# Designing a minibinder for acyl carrier protein

The target is acyl carrier protein from Alphaproteobacteria.

Target sequence: MVDLRDRVSRVIAERFHVSSERITEIATLDDDLGATSIDRVEVVMSLEDEFKIDISDDQASRLHTVADVLACVMESVAKGRPTSANPPA

Starting binder: MRRFKRVLERALRAARRGEMGPQALVDVVEFQIDGIREAESVEQLRRRAEASLRFIGRASEALDPKNREILEELAERFLEAVEEKYRELSN

Backbone model:
Amino acid sequence: MVDLRDRVSRVIAERFHVSSERITEIATLDDDLGATSIDRVEVVMSLEDEFKIDISDDQASRLHTVADVLACVMESVAKGRPTSANPPA
Amino acid sequence: MRRFKRVLERALRAARRGEMGPQALVDVVEFQIDGIREAESVEQLRRRAEASLRFIGRASEALDPKNREILEELAERFLEAVEEKYRELSN
Repeated sequence: MVDLRDRVSRVIAERFHVSSERITEIATLDDDLGATSIDRVEVVMSLEDEFKIDISDDQASRLHTVADVLACVMESVAKGRPTSANPPA
Repeated sequence: MRRFKRVLERALRAARRGEMGPQALVDVVEFQIDGIREAESVEQLRRRAEASLRFIGRASEALDPKNREILEELAERFLEAVEEKYRELSN
């Protein structure tokens, strides 16, 4: 979604101190955007706070590009929605 | 302070999983030093130093000998930063 993409880009721009124009989906977090190991940890934590989601260590370790981050957030937000609306037994 | 500890907790889990190389160790210790330099009181300094030293000790136990040696050298820089900040806050 456009709104979700804009929010993710803002979090990335703020944590990595880069202009939003550099945040393309193919951009790598470390090589293209200059993220250190700590920058990656901090952006993950900021995304968890922004979207009220949990990002596991395994998921975080696989975030190489901005597209990976977008997919992770989209999937995590979808899991958090009551779409499976299981009636309590 | 809570965010500081959360970052170190994720870093420790990475170290225990064998996922911390030399550059990641530098990054974590620089993060610890930054946290020391941002301390606004002796009490905050003590809390951040304690959390940082706890990470260093626990990570050292999980690291291979080469990375442990790197972490030990970085720890010396960390301790110097703590001492300098303590003097600053104590004036």

All structures and binding effects described here are computed predictions rather than measurements.

## The first helix and the target's acidic residues

What happens when the starting binder receives p.Arg3Gln/p.Arg13His/p.Arg17Lys? The variant is predicted to be strongly deleterious, with no reliable binding pose. In its parent, these first-helix arginines form salt bridges with target Asp49, Asp57 and Asp58, respectively. Glutamine is uncharged and histidine mostly so, making lost charge pairing a plausible cause.

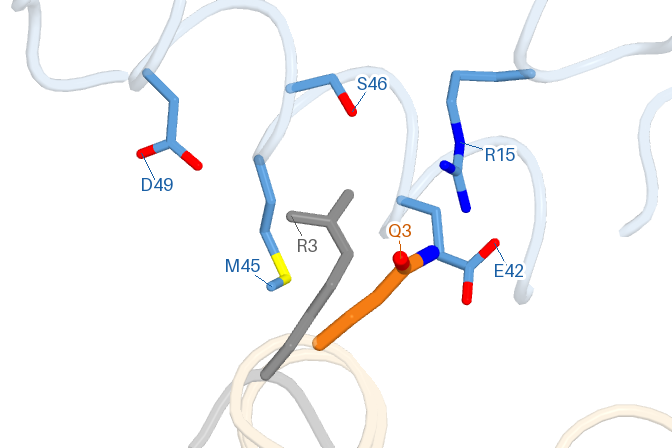
Close-up of p.Arg3Gln on the parent's pose, with the old side chain gray, the new one orange, and target residues including Glu42, Ser46 and Asp49 blue. Dashes in these pictures mark polar contacts in a single prediction; a bond that most other predictions lack is treated as absent in the text.

How does p.Val7Arg/p.Arg17Tyr fare? It is predicted to be highly deleterious and cannot be placed confidently. Binder Val7 rests against target Val41 and Met45, a hydrophobic surface that probably suits a charged arginine poorly, while tyrosine cannot replace Arg17's salt bridge.

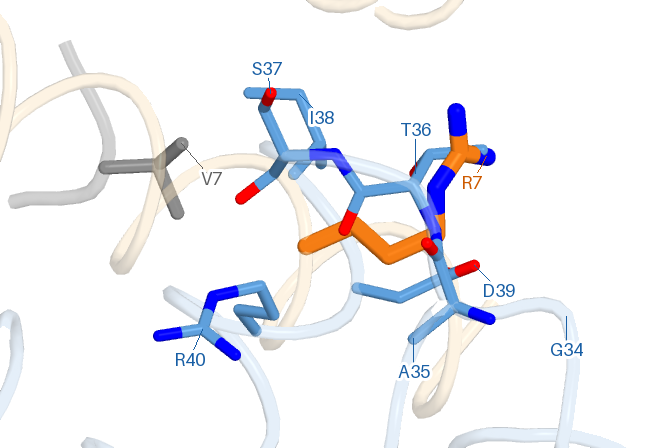
Close-up of p.Val7Arg on the parent's pose, with target Thr36, Ser37 and Ile38.

And p.Arg3Glu/p.Arg10Met/p.Asp27Arg? The prediction is severely deleterious, again without a dependable pose. Binder Arg10 normally pairs with target Glu48 and Asp57 and hydrogen-bonds to the backbone of Ile55, which methionine cannot reproduce. The other mutations reverse the charges facing target Asp49 and Ser37. The starting binder remains the parent.

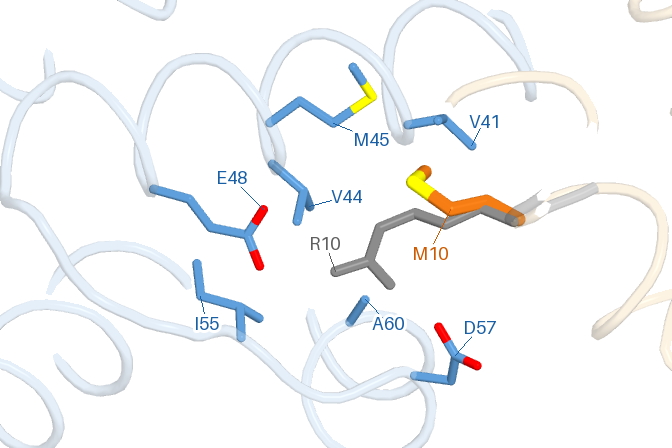
Close-up of p.Arg10Met on the parent's pose, with target Glu48, Ile55 and Asp57.

## The target helix from Ser37 to Asp49

What does p.Val7Leu/p.Asp27Glu/p.Phe31Tyr do? This combination is predicted to be beneficial and becomes the parent. Binder Leu7 keeps valine's contacts with target Val41 and Met45 and also reaches Ile38 and Glu42. On the second helix, the longer Glu27 preserves hydrogen bonding to target Ser37 while shifting its packing from Ser37 to Thr36. Tyr31 meets target Ile38 as phenylalanine does. Extra reach may help, but no mutation can be credited alone.

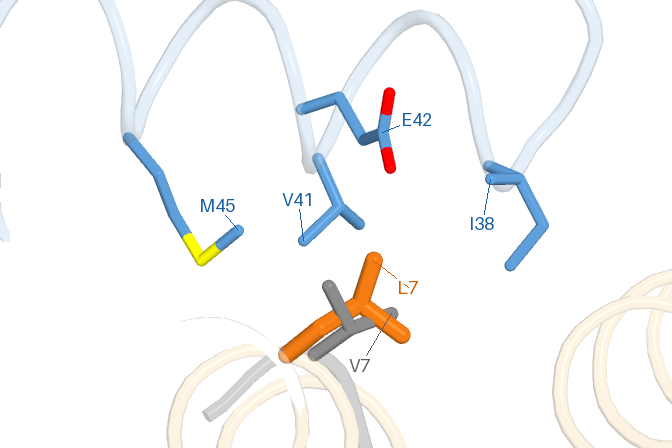
Close-up of p.Val7Leu with target Ile38, Val41, Glu42 and Met45.

What follows from p.Arg3Lys/p.Arg10Leu/p.Arg17Leu? A strongly deleterious effect is predicted, and the pose becomes uncertain. Lysine retains the charge at binder position 3, but the leucines cannot replace Arg10's salt bridges or the one Arg17 now makes with target Asp57. This acidic region probably needs charged partners.

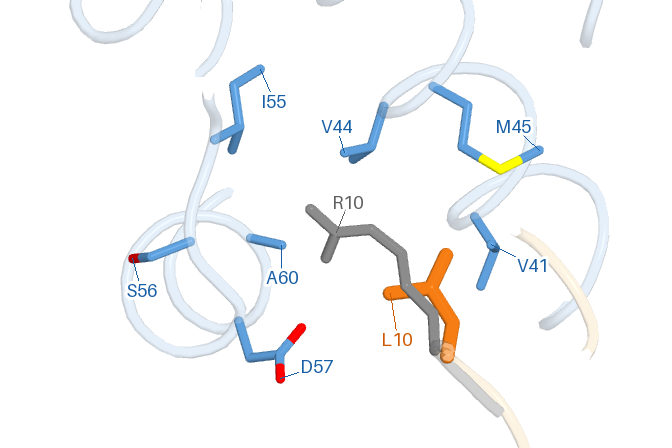
Close-up of p.Arg10Leu on the parent's pose, with target Val41, Ile55 and Asp57.

How about p.Arg3Tyr/p.Arg13Val/p.Tyr31Leu? These mutations are predicted to be very deleterious, leaving no trustworthy complex. They remove the positive charges facing target Asp49 and Asp57, along with the aromatic ring against Ile38. Any of these losses could contribute.

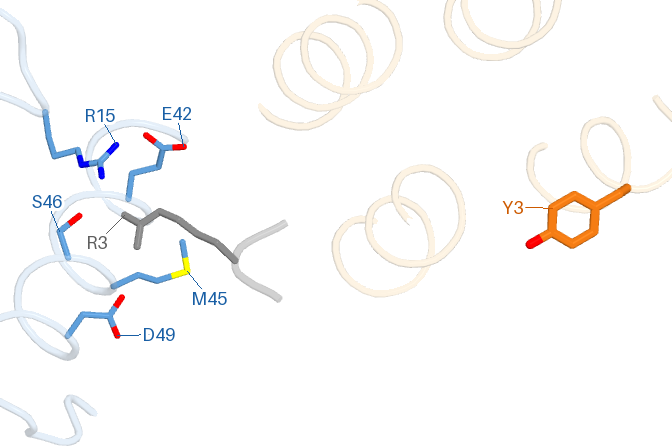
Close-up of p.Arg3Tyr on the parent's pose, with target Arg15, Glu42 and Asp49.

What comes of p.Ala11Met/p.Gly35Ala? The pair is predicted to be beneficial and is carried forward. Binder Ala11 has no stable target contact, whereas the long, nonpolar Met11 lies against Ile38 and Val41. Binder Arg10 also gains contact with target Met45, although Arg13 and Val28 lose their packing against target Asp57 and Ile38. Covering more hydrophobic surface may explain the gain. Position 35 has no stable contact before or after, but alanine could help by steadying the second helix.

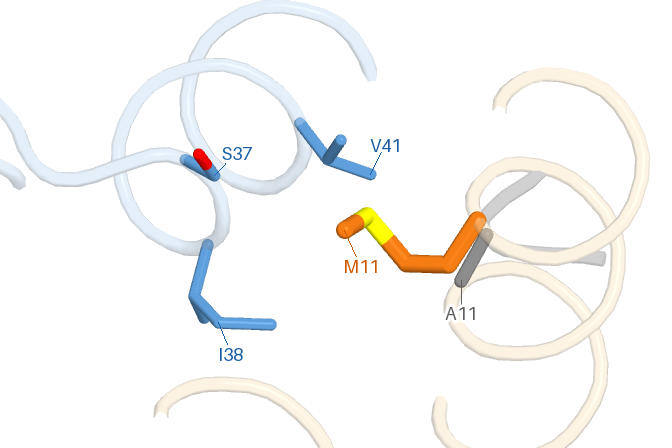
Close-up of p.Ala11Met with target Ser37, Ile38 and Val41.

Where does p.Arg6Lys/p.Glu27Arg/p.Tyr31Arg lead? It is predicted to be severely deleterious, with no credible pose. Binder Arg6 lies against target Met45 and pairs with Glu48 and Asp49, an arrangement the shorter lysine may not match. Arg27 cannot accept hydrogen bonds from target Ser37 as glutamate can, and Arg31 would bring charge to hydrophobic Ile38.

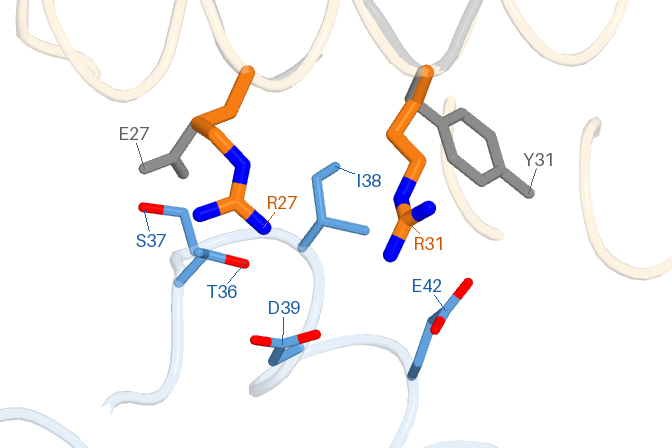
Close-up of p.Glu27Arg/p.Tyr31Arg on the parent's pose, with target Thr36, Ser37 and Ile38.

What is the effect of p.Arg3Tyr/p.Arg10Ile? The model predicts a highly deleterious one and finds no convincing placement. Isoleucine might preserve some of binder Arg10's packing against target Val41 and Met45, but none of its polar links. Tyrosine also gives up Arg3's salt bridge, so the parent stays.

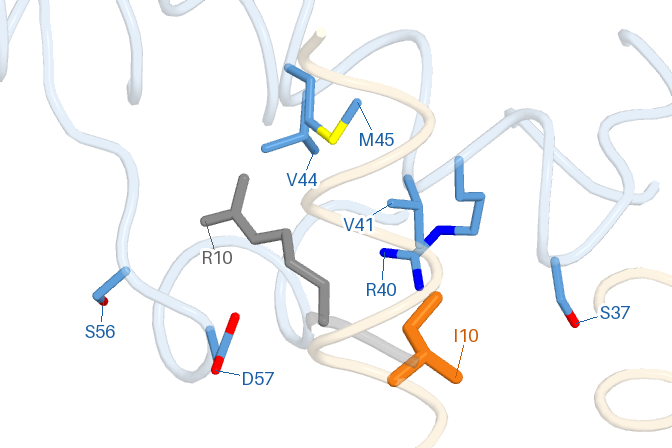
Close-up of p.Arg10Ile on the parent's pose, with target Val41, Met45 and Asp57.

## Around target Ile38 and its neighbors

How does the parent respond to p.Leu7Val/p.Ala14Leu/p.Tyr31Phe? The result is predicted to be beneficial, making this the next parent. Back at valine, binder position 7 releases target Ile38 but keeps Val41, Glu42 and Met45. Leu14 only grazes target Val41, where alanine has no stable contact, and Phe31 stays against Ile38. Binder Arg13 and Val28 regain their packing on target Asp57 and Ile38. Perhaps valine fits better now that Met11 covers Ile38, though the contacts do not settle the cause.

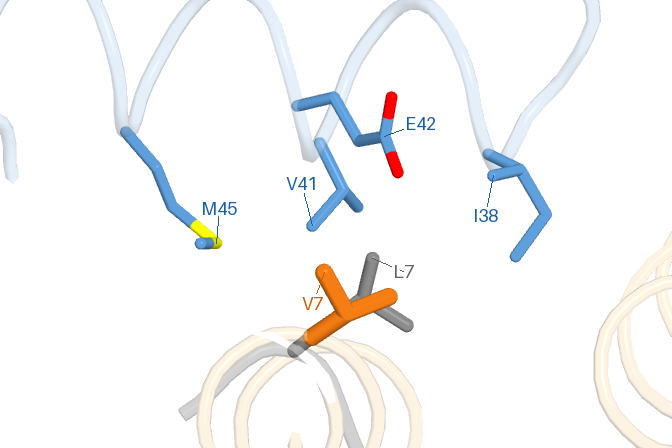
Close-up of p.Leu7Val with target Ile38, Val41, Glu42 and Met45.

What about p.Val28Leu/p.Phe31Tyr? The variant is predicted to be strongly deleterious. Binder Val28 sits against target Ile38, but the larger Leu28 hardly reaches it, while the ring at position 31 keeps its contact. Tyrosine appears in earlier parents, so suspicion falls on leucine's shape or on the combination. The small contact change does not fully explain so large a loss.

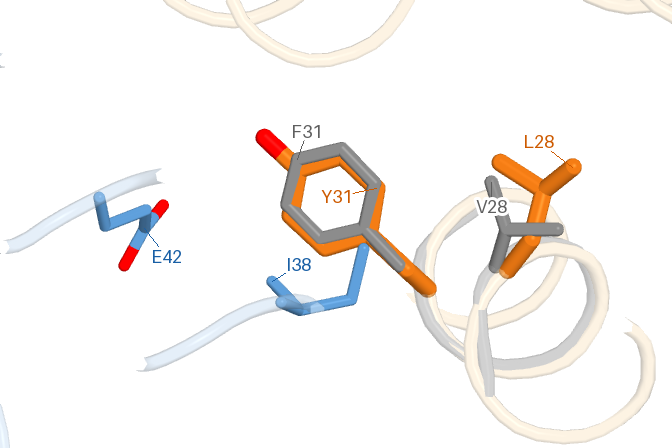
Close-up of p.Val28Leu/p.Phe31Tyr with target Ile38 and Glu42.

What does p.Arg6Phe/p.Glu27Met bring? Its predicted effect is very deleterious, and the pose is unreliable. Nonpolar side chains replace both binder Arg6's salt bridges to target Glu48 and Asp49 and Glu27's hydrogen bonds to Ser37. Packing alone probably cannot compensate.

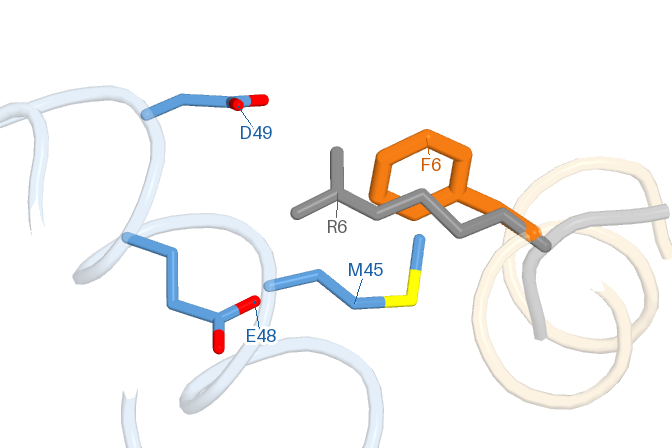
Close-up of p.Arg6Phe with target Met45, Glu48 and Asp49.

## The first helix along target Met45 and Asp57

How does p.Arg3Trp/p.Met11Ser/p.Arg17Tyr turn out? It is predicted to be severely deleterious, with no well-defined complex. Tryptophan cannot form binder Arg3's salt bridge, and small, polar serine would probably uncover target Ile38 and Val41. Arg17 only packs against target Asp57 in this parent, but tyrosine still removes a nearby positive charge.

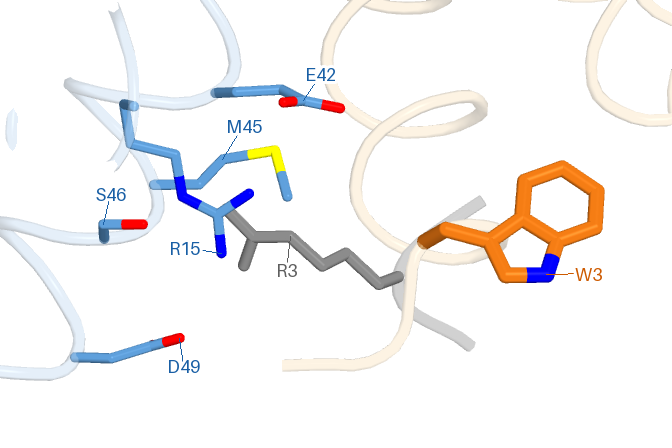
Close-up of p.Arg3Trp on the parent's pose, with target Glu42, Met45 and Asp49.

What happens with p.Arg6Gly/p.Arg10Gln? Prediction marks the pair as highly deleterious and yields no secure pose. Both binder arginines pair with target Glu48, so it loses those partners together. Glutamine can hydrogen-bond but lacks charge, and glycine may also loosen the helix.

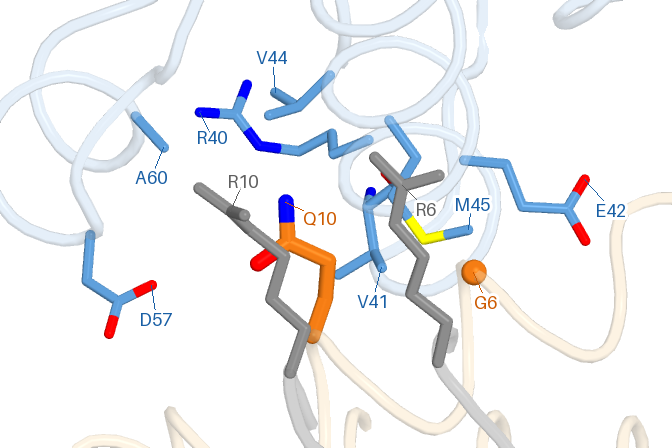
Close-up of p.Arg6Gly/p.Arg10Gln on the parent's pose, with target Val41, Met45 and Asp57.

And p.Arg3Asp/p.Arg6Leu/p.Val7Ser? Together they are predicted to be strongly deleterious, leaving the binding position unresolved. All three original binder residues lie against target Met45. Aspartate would likely repel target Asp49, leucine forms no salt bridges, and serine offers little hydrophobic cover.

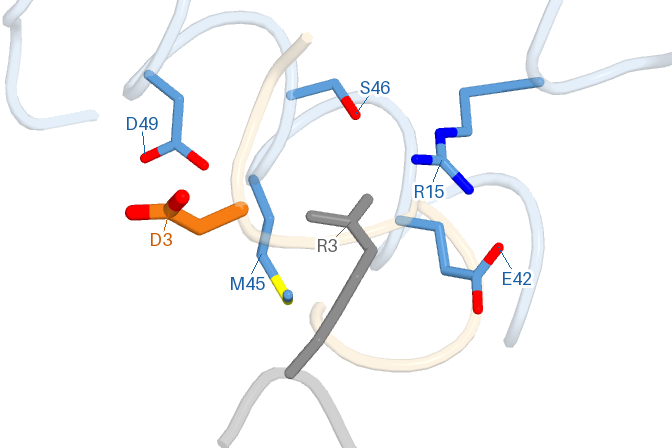
Close-up of p.Arg3Asp on the parent's pose, with target Met45, Ser46 and Asp49.

What results from p.Arg3Tyr/p.Arg6Thr/p.Glu19Gln? A very deleterious effect is predicted, with no dependable pose. Binder Glu19, in a loop, merely brushes target Ser61. The likelier cause is the loss of both binder arginines that pair with target Asp49.

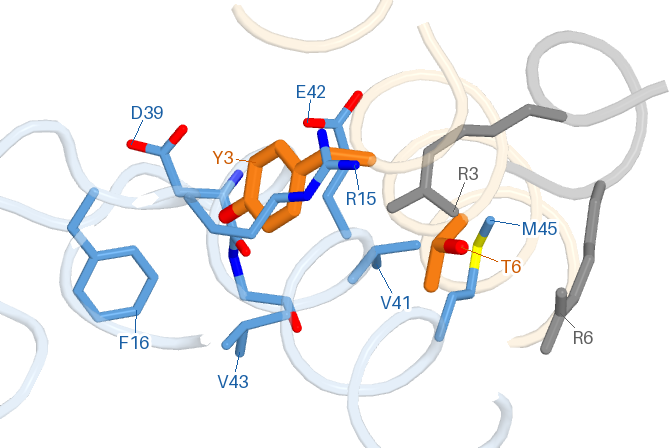
Close-up of p.Arg3Tyr/p.Arg6Thr on the parent's pose, with target Arg15, Glu42 and Met45.

How does p.Arg3Asn/p.Arg13Lys compare with the parent? It is predicted to be strongly deleterious. Binder Lys13 preserves arginine's packing and salt bridge with target Asp57. Asn3 still touches target Met45 but loses the salt bridge to Asp49 and the hydrogen bonds to Ser46 and the Glu42 backbone. This points to position 3, whose polar links seem to outweigh arginine's unfavorable closeness to target Arg15, although neither mutation is tested alone.

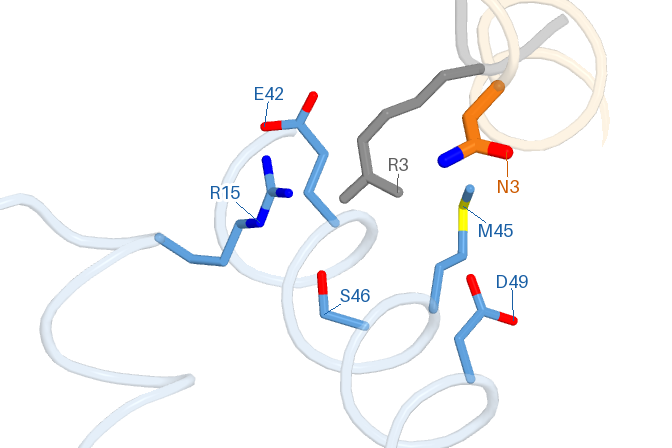
Close-up of p.Arg3Asn with target Arg15, Glu42, Met45, Ser46 and Asp49.

## The whole interface

The best design is the parent produced by p.Leu7Val/p.Ala14Leu/p.Tyr31Phe. With positions 7 and 31 restored, it differs from the start by p.Ala11Met/p.Ala14Leu/p.Asp27Glu/p.Gly35Ala. It is predicted to be far better than the starting binder, and its interface is modelled with confidence.

Final binder: MRRFKRVLERMLRLARRGEMGPQALVEVVEFQIDAIREAESVEQLRRRAEASLRFIGRASEALDPKNREILEELAERFLEAVEEKYRELSN

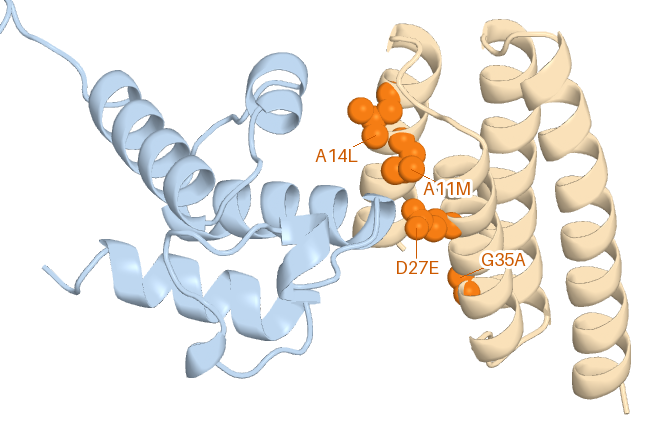
The final complex, with the target pale blue, the binder pale orange, and side chains that differ from the start shown as orange spheres.

The predictions favor hydrophobic cover for target Ile38, Val41 and Met45, supplied by compact valines at binder positions 7 and 28, a long methionine at 11 and an aromatic ring at 31. Beside that patch, they favor an acidic side chain at binder position 27 to hydrogen-bond with target Ser37. Leu14 and Ala35 accompany predicted gains but have little or no direct contact.

For target Glu48, Asp49 and Asp57, the predictions favor arginines at binder positions 3, 6 and 10, which combine packing with salt bridges, supported by positive residues at 13 and 17. Every variant that replaces one of these arginines fares much worse in the model, though always alongside other mutations. The predictions argue against removing or reversing those charges, putting charged or small polar side chains on the hydrophobic patch, and assuming that a larger side chain will pack better.